Interviewer: The starting design is a 66-residue minibinder against a Myxococcales-restricted protein of the TIGR02265 family from Archangiaceae, possibly just one domain of it.

The target is: MGFEKQDREQYSGSLFKACLSGLDSMGLRSVVRTMVPPHVQRLMDAPPPPTAWREGDELMLLFNAVQRLQGQDGLRQLGYAAMNGSMGRFLKPLMQTVFSRYGRGPAALFQHLDSIFRPFFQELDFQFLADGARSGTVQIRSKHPKGPASWAAWEGALRILFDECGITAGVISPAVLSEGGHLSSMRVRW

The binder starts as: MFSLSPEMSFEDQIEFFGFVYFESNKYGLTDEELDEFFDILYESGPSTFEEAASIFFDFVFDKKGL

Predicted complex (target, then binder):
């Protein structure tokens, strides 16, 4: 039952648009539009300004529609698609700079997660706690609580790091939520 | 595969890519336009956020007729 406390999310207009682009790449935009209330339909038809920060149920309702259609794997695919699309063009040069300065590999990227992602996700703090040469825990702290669907999307979004390293065998475990949805912990290994 | 000039600090690069993500989205740049912009940016080798931003706005205004 505790779904209502996590129904509202803070997000940027750019993130909302990236999610719509992700739905397009998955071929799901039209069907998802039929599954959401009119206020979400209007936002899908006229996305908010990219620099606008919003708080509301719209992103959660999109994610719930995807979960109904394709489960948690669909949410992971959406998070990956949103991140790998237009946003990837900005993230990849930053990841290449990390490689140039700190060595090529997932460890370098995970150790600099906050530098790579914070400019795009200003409400989030990222931390990596290594527990071996090829493993550790990614912690993402959100100022406003997020639900399981949003964190499943982040599991998918983080795949871009393995892709940039050419690692196909990387594992990102399902998020473990705590602090009322403010903290997500995902074990990674590669 | 490209990073900005070694003379541009990592902090300025982080700030610039965050800035251009939101601004390029605002102006509706296509993937092809962004690829072209990044090619220009790499060849120019700006050493500060302000130099990189100037290159960005010149490109946008040229491509979008602003």
């Amino acid at each position: 039952m505790g779904f209502e406390k996590q129904d509202r999310e803070q997000y940027s207009g750019s993130l909302f648009k990236a999610c719509l682009s992700g739905l397009d790449s998955m071929g799901l935009r039209s069907v998802v539009r039929t599954m959401v209330p009119p206020h979400v339909q209007r936002l899908m038809d006229a996305p908010p300004p990219p620099t606008a920060w919003r708080e509301g149920d719209e992103l959660m309702l999109l994610f719930n529609a995807v979960q109904r259609l394709q489960g948690q794997d669909g949410l992971r695919q959406l998070g990956y698609a949103a991140m790998n699309g237009s946003m990837g063009r900005f993230l990849k040069p930053l990841m290449q700079t990390v490689f140039s300065r700190y060595g090529r590999g997932p460890a370098a990227l995970f150790q600099h997660l906050d530098s790579i992602f914070r400019p795009f996700f200003q409400e989030l703090d990222f931390q990596f706690l290594a527990d071996g040469a090829r493993s550790g825990t990614v912690q993402i702290r959100s100022k406003h609580p997020k639900g399981p669907a949003s964190w499943a999307a982040w599991e998918g979004a983080l795949r871009i790091l393995f892709d940039e390293c050419g690692i196909t065998a990387g594992v990102i475990s399902p998020a473990v939520l705590s602090e009322g949805g403010h903290l997500s912990s995902m074990r990674v290994r590669w | 595969m490209f990073s900005l000039s070694p003379e541009m600090s990592f902090e300025d690069q982080i700030e610039f890519f965050g800035f251009v993500y939101f601004e390029s989205n605002k102006y509706g740049l296509t993937d092809e336009e962004l690829d072209e912009f990044f090619d220009i940016l790499y060849e120019s080798g700006p050493s500060t956020f302000e130099e990189a931003a100037s290159i960005f706005f010149d490109f946008v205004f040229d491509k979008k007729g602003l």

How does it sit?

Designer: Every structure and outcome here is predicted by a model, not measured. The binder's first two helices lie against a mostly helical site. On helix 1, F10 touches the target's T97, V98, R101, Y102 and S115, while F17, V20 and Y21 gather around the target's F90. From helix 2, L34 and F38 lean on the target's R89 and F90, and D31 and D35 form salt bridges with R89.

Interviewer: What does S24N do, in the binder's helix 1?

Designer: Predicted affinity is lower. Serine only grazes the target's F90, and the mutant has no reliable pose to inspect. Asparagine is a poor helix former, which may contribute.

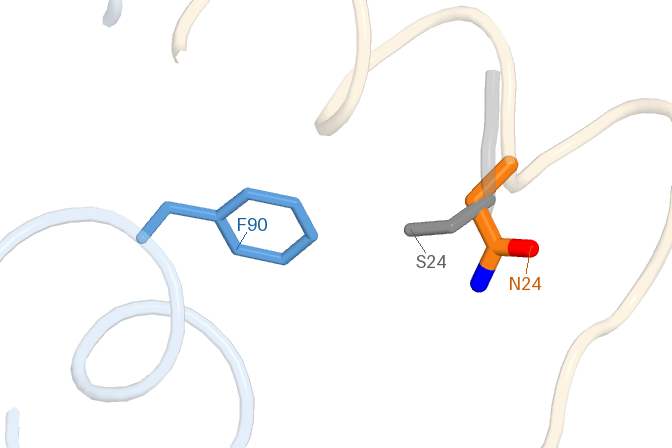
S24N beside the target's F90, with the old side chain gray, the new one orange and target residues blue. These views use one predicted model apiece and draw its polar contacts as dashes; a bond that most other predictions lack is treated as absent in the text.

Interviewer: And F17L, in the same helix?

Designer: It gives much lower predicted affinity. The phenylalanine rests against the target's F90, P93 and L94, whereas with leucine the model cannot place the binder confidently. That patch may need a broad aromatic ring.

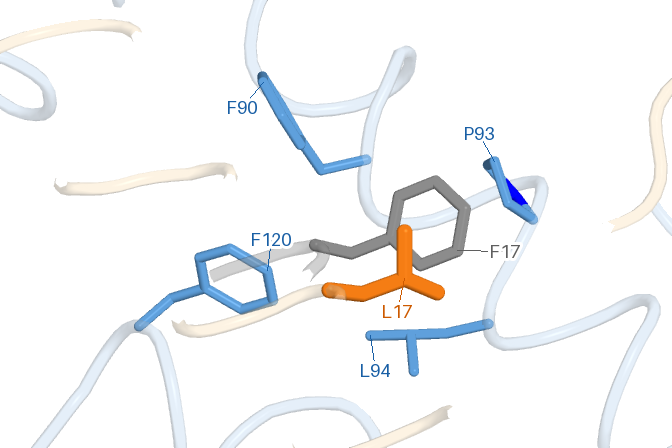
F17L with the target's F90, P93, L94 and F120.

Interviewer: What about F61K, in helix 3?

Designer: Predicted affinity is higher, and this mutant becomes the incumbent, the design to beat. Neither residue keeps contact with the target, so the interface offers no explanation. Lysine may simply suit the surface of this acidic binder.

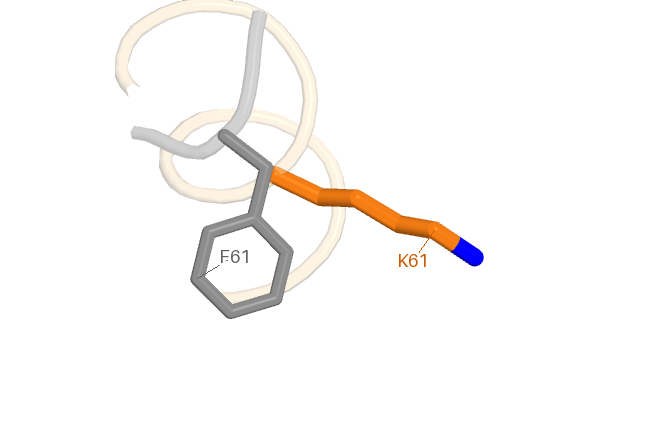
F61K, with no target residue near enough to draw.

Interviewer: How does V20E fare in helix 1?

Designer: Far lower in predicted affinity. Valine sits against the target's F90, and glutamate leaves the pose uncertain. Burying a charge beside that ring is probably costly.

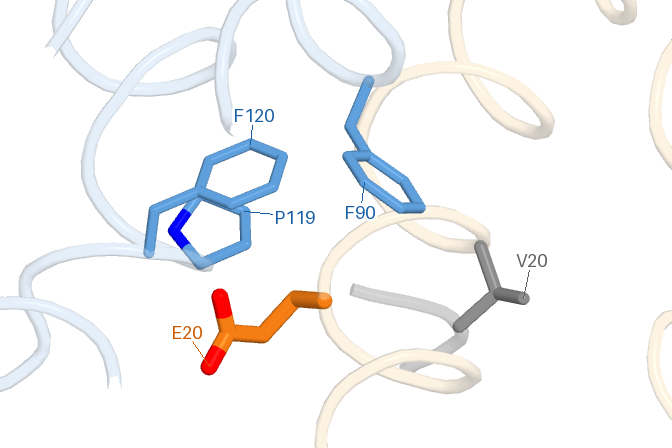
V20E, overlaid on the earlier design's pose, with the target's F90, P119 and F120.

Interviewer: What comes of M8I, in the loop before helix 1?

Designer: Higher predicted affinity, so it is carried forward. Both residues hydrogen-bond to the target's R101 through the backbone. The binder's P6 gains a backbone bond to R101 too, while its F22 loses touch with the target's S14 and F120. Branched isoleucine may steady the loop.

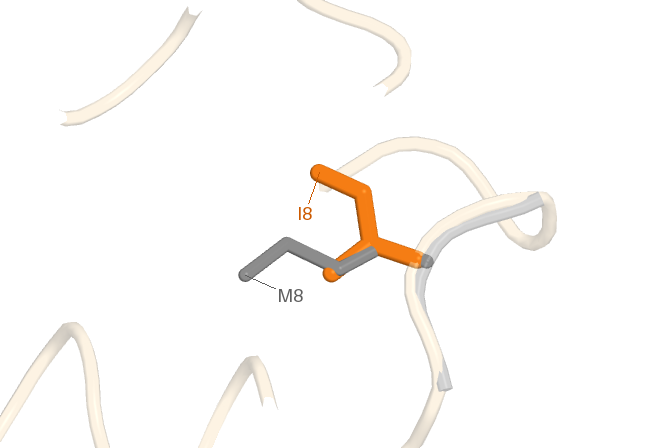
M8I, with no target residue close enough to show.

Interviewer: And L34P, in helix 2?

Designer: Predicted affinity is much lower. Leucine touches the target's R89 and F90, proline only F90. Despite some new contacts elsewhere, R89 also loses its salt bridge with the binder's D31 and its packing against F38. Proline lacks a backbone hydrogen-bond donor and probably distorts the helix.

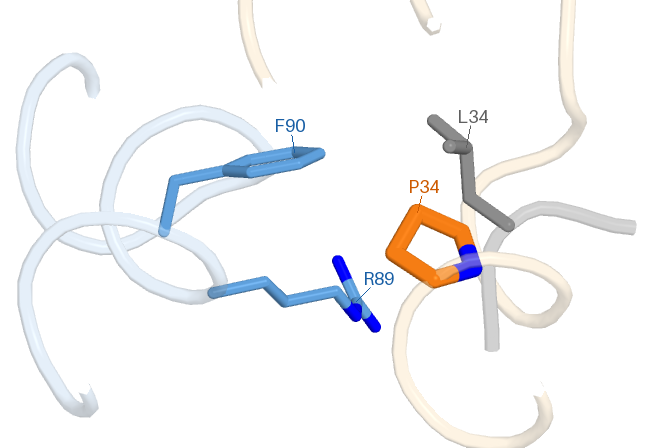
L34P with the target's R89 and F90.

Interviewer: What happens with F17D?

Designer: The prediction is for far lower affinity. The ring's contacts with the target's P93 and L94 give way to no dependable pose. A short, charged side chain seems ill suited to this nonpolar patch.

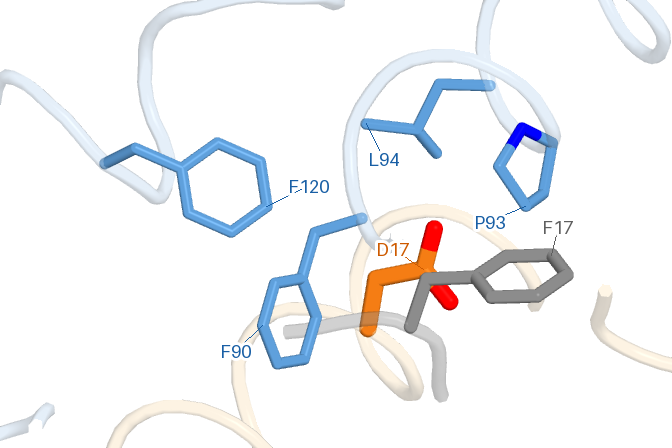
F17D among the target's F90, P93, L94 and F120.

Interviewer: How about Y42F, in helix 2?

Designer: This mutant has higher predicted affinity and takes over as the incumbent. Tyrosine only brushes the target's P93, but phenylalanine settles against it, although the binder's F22 loses contact with the target's T51. Dropping the hydroxyl plausibly lets the ring fit the nonpolar proline better.

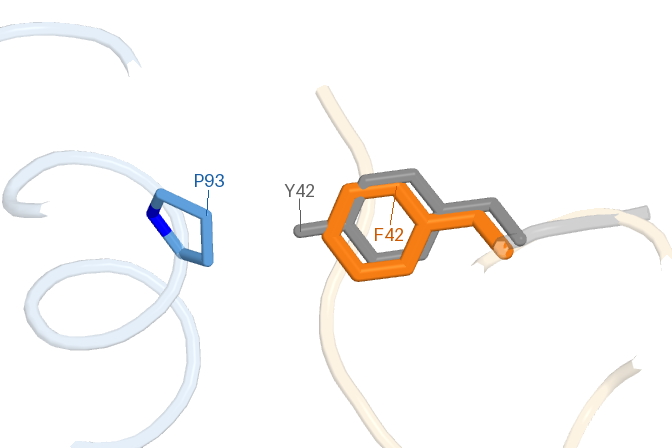
Y42F beside the target's P93.

Interviewer: And V20A?

Designer: Predicted affinity is higher, and the change stays. Alanine still touches the target's F90. The binder's F17 regains contact with F90, F22 returns to the target's S14, and N25 gains a hydrogen bond to the target's K17. A small, helix-friendly residue may let helix 1 nestle closer, consistent with glutamate's poor showing here.

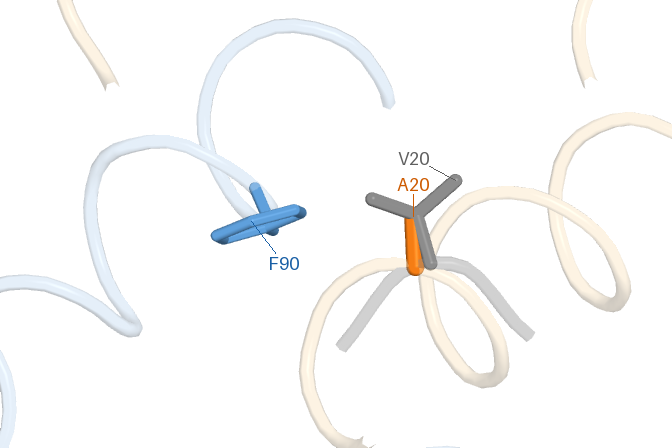
V20A beside the target's F90.

Interviewer: What does F38W do in helix 2?

Designer: It leaves predicted affinity far lower. Phenylalanine lies against the target's R89 and F90. Tryptophan touches F90 and P93 and hydrogen-bonds to R89's backbone, but the binder's F17 loses F90, and N25 loses the target's K17. The larger ring may crowd its neighbours.

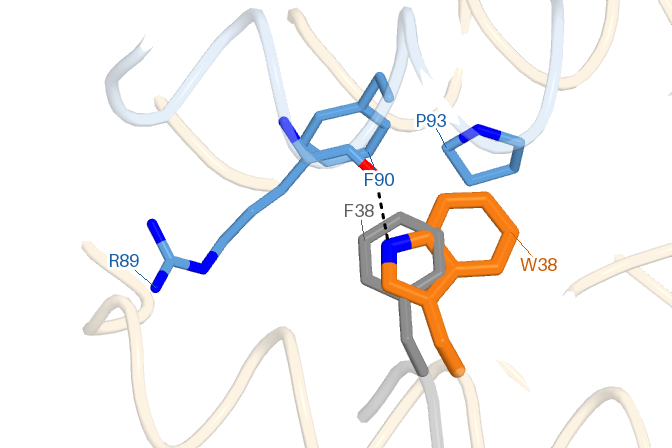
F38W with the target's R89, F90 and P93.

Interviewer: What about M1A, at the binder's N-terminus?

Designer: Predicted affinity is about the same, so the incumbent stands. Methionine skims the target's Q96 and alanine rests on it, but this peripheral contact apparently matters little.

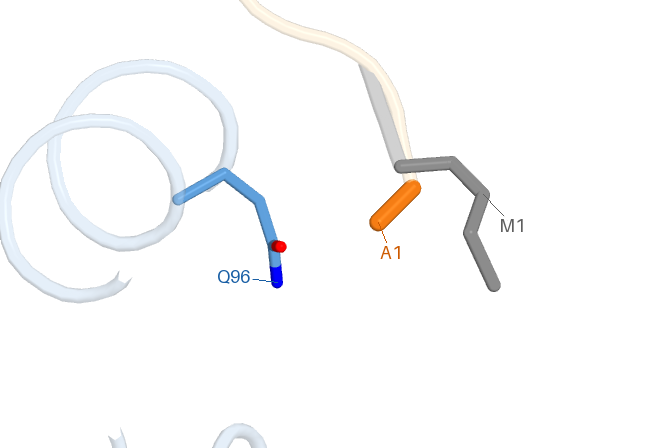
M1A near the target's Q96.

Interviewer: And F17V?

Designer: Much lower predicted affinity results. Valine keeps the target's F90 and L94 and adds F120, but loses P93, and the binder's N25 comes away from the target's K17. With leucine and aspartate, this suggests that smaller side chains cannot replace the ring.

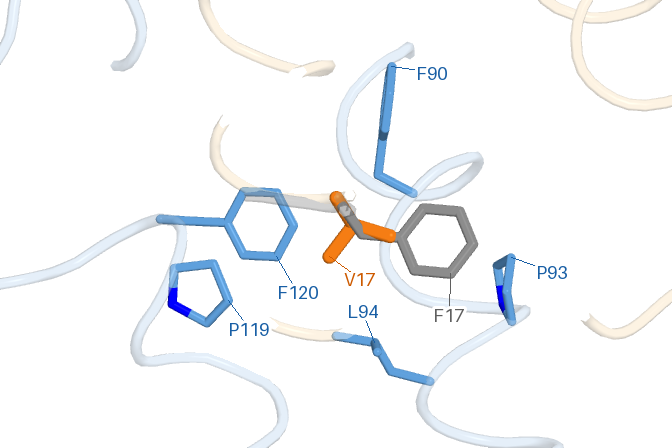
F17V with the target's F90, P93, L94, P119 and F120.

Interviewer: How does L34E compare?

Designer: It is roughly level in predicted affinity and is not kept. Glutamate preserves leucine's contacts with the target's S86, R89 and F90, adding a hydrogen bond to S86 and a salt bridge with R89. The cost of shedding water may offset those gains. Its tolerance here suggests that proline's problem lies in the backbone.

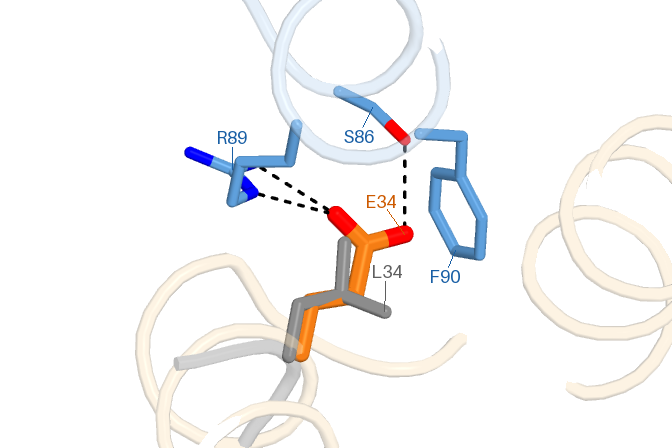
L34E with the target's S86, R89 and F90.

Interviewer: What about F2L, in the N-terminal loop?

Designer: Predicted affinity hardly moves, and the incumbent remains. Both residues just graze the target's P93 and Q96, so there seems little to lose.

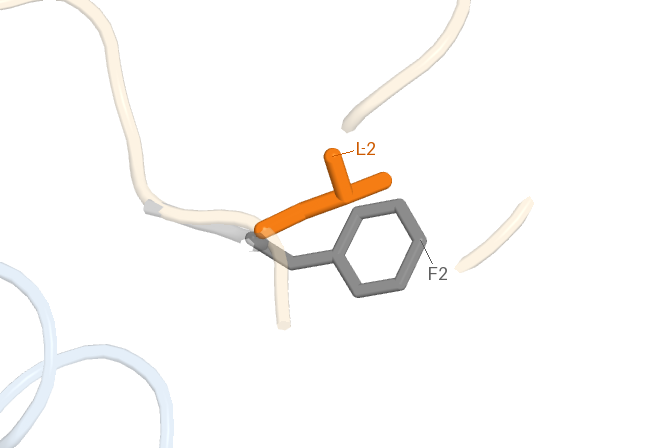
F2L, with no target residue within drawing range.

Interviewer: And F22R, in helix 1?

Designer: The change leaves predicted affinity essentially unchanged and is not adopted. Phenylalanine touches the target's S14, P50 and F120. Arginine instead hydrogen-bonds to the backbone of the target's P119, while the binder's N25 loses the target's K17. The trade appears to balance.

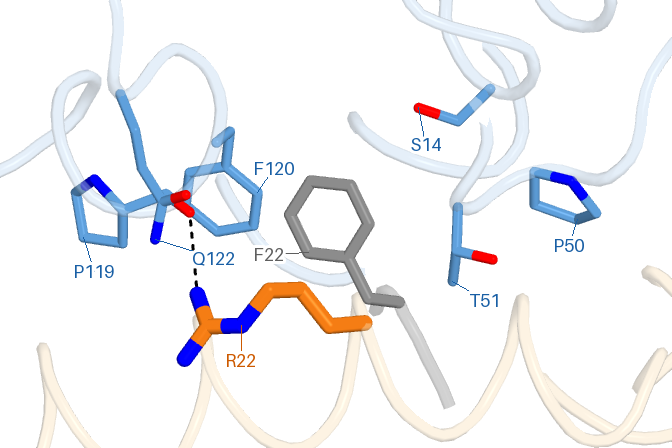
F22R with the target's S14, P50, T51, P119, F120 and Q122.

Interviewer: Which design is best overall?

Designer: The one combining M8I, V20A, Y42F and F61K. Its predicted affinity is far higher than the starting design's, and its interface is modelled confidently.

Its sequence is: MFSLSPEISFEDQIEFFGFAYFESNKYGLTDEELDEFFDILFESGPSTFEEAASIFFDFVKDKKGL

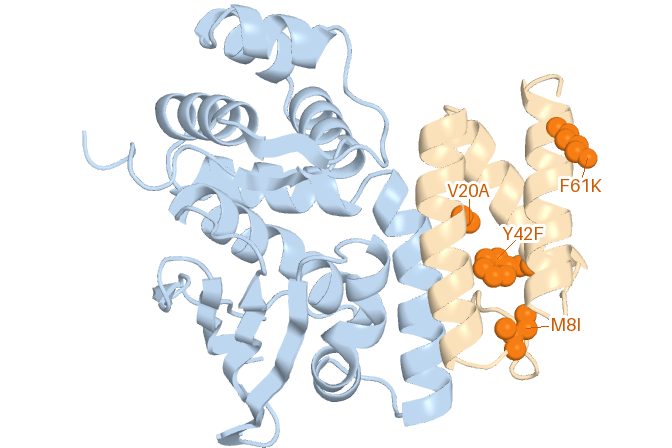
The final complex, with the target pale blue, the binder pale orange and side chains that differ from the start as orange spheres.

Interviewer: So what does this target want from a binder?

Designer: The predictions favor a close nonpolar fit around the target's F90, P93 and L94: phenylalanine at binder positions 17, 38 and 42, and small alanine at 20. Binder position 34 takes leucine or glutamate beside the target's R89, and 22 takes phenylalanine or arginine. Away from that patch, isoleucine at 8 and lysine at 61 are preferred, while the first two positions seem to matter little.

The binder's F10, Q13, I14 and Y21 also carry the modelled interface, as do the salt bridges from D31 and D35, though no mutant tests them. The predictions argue against shrinking the binder's F17, putting glutamate at 20 or asparagine at 24, interrupting helix 2 with proline at 34, and enlarging F38 to tryptophan.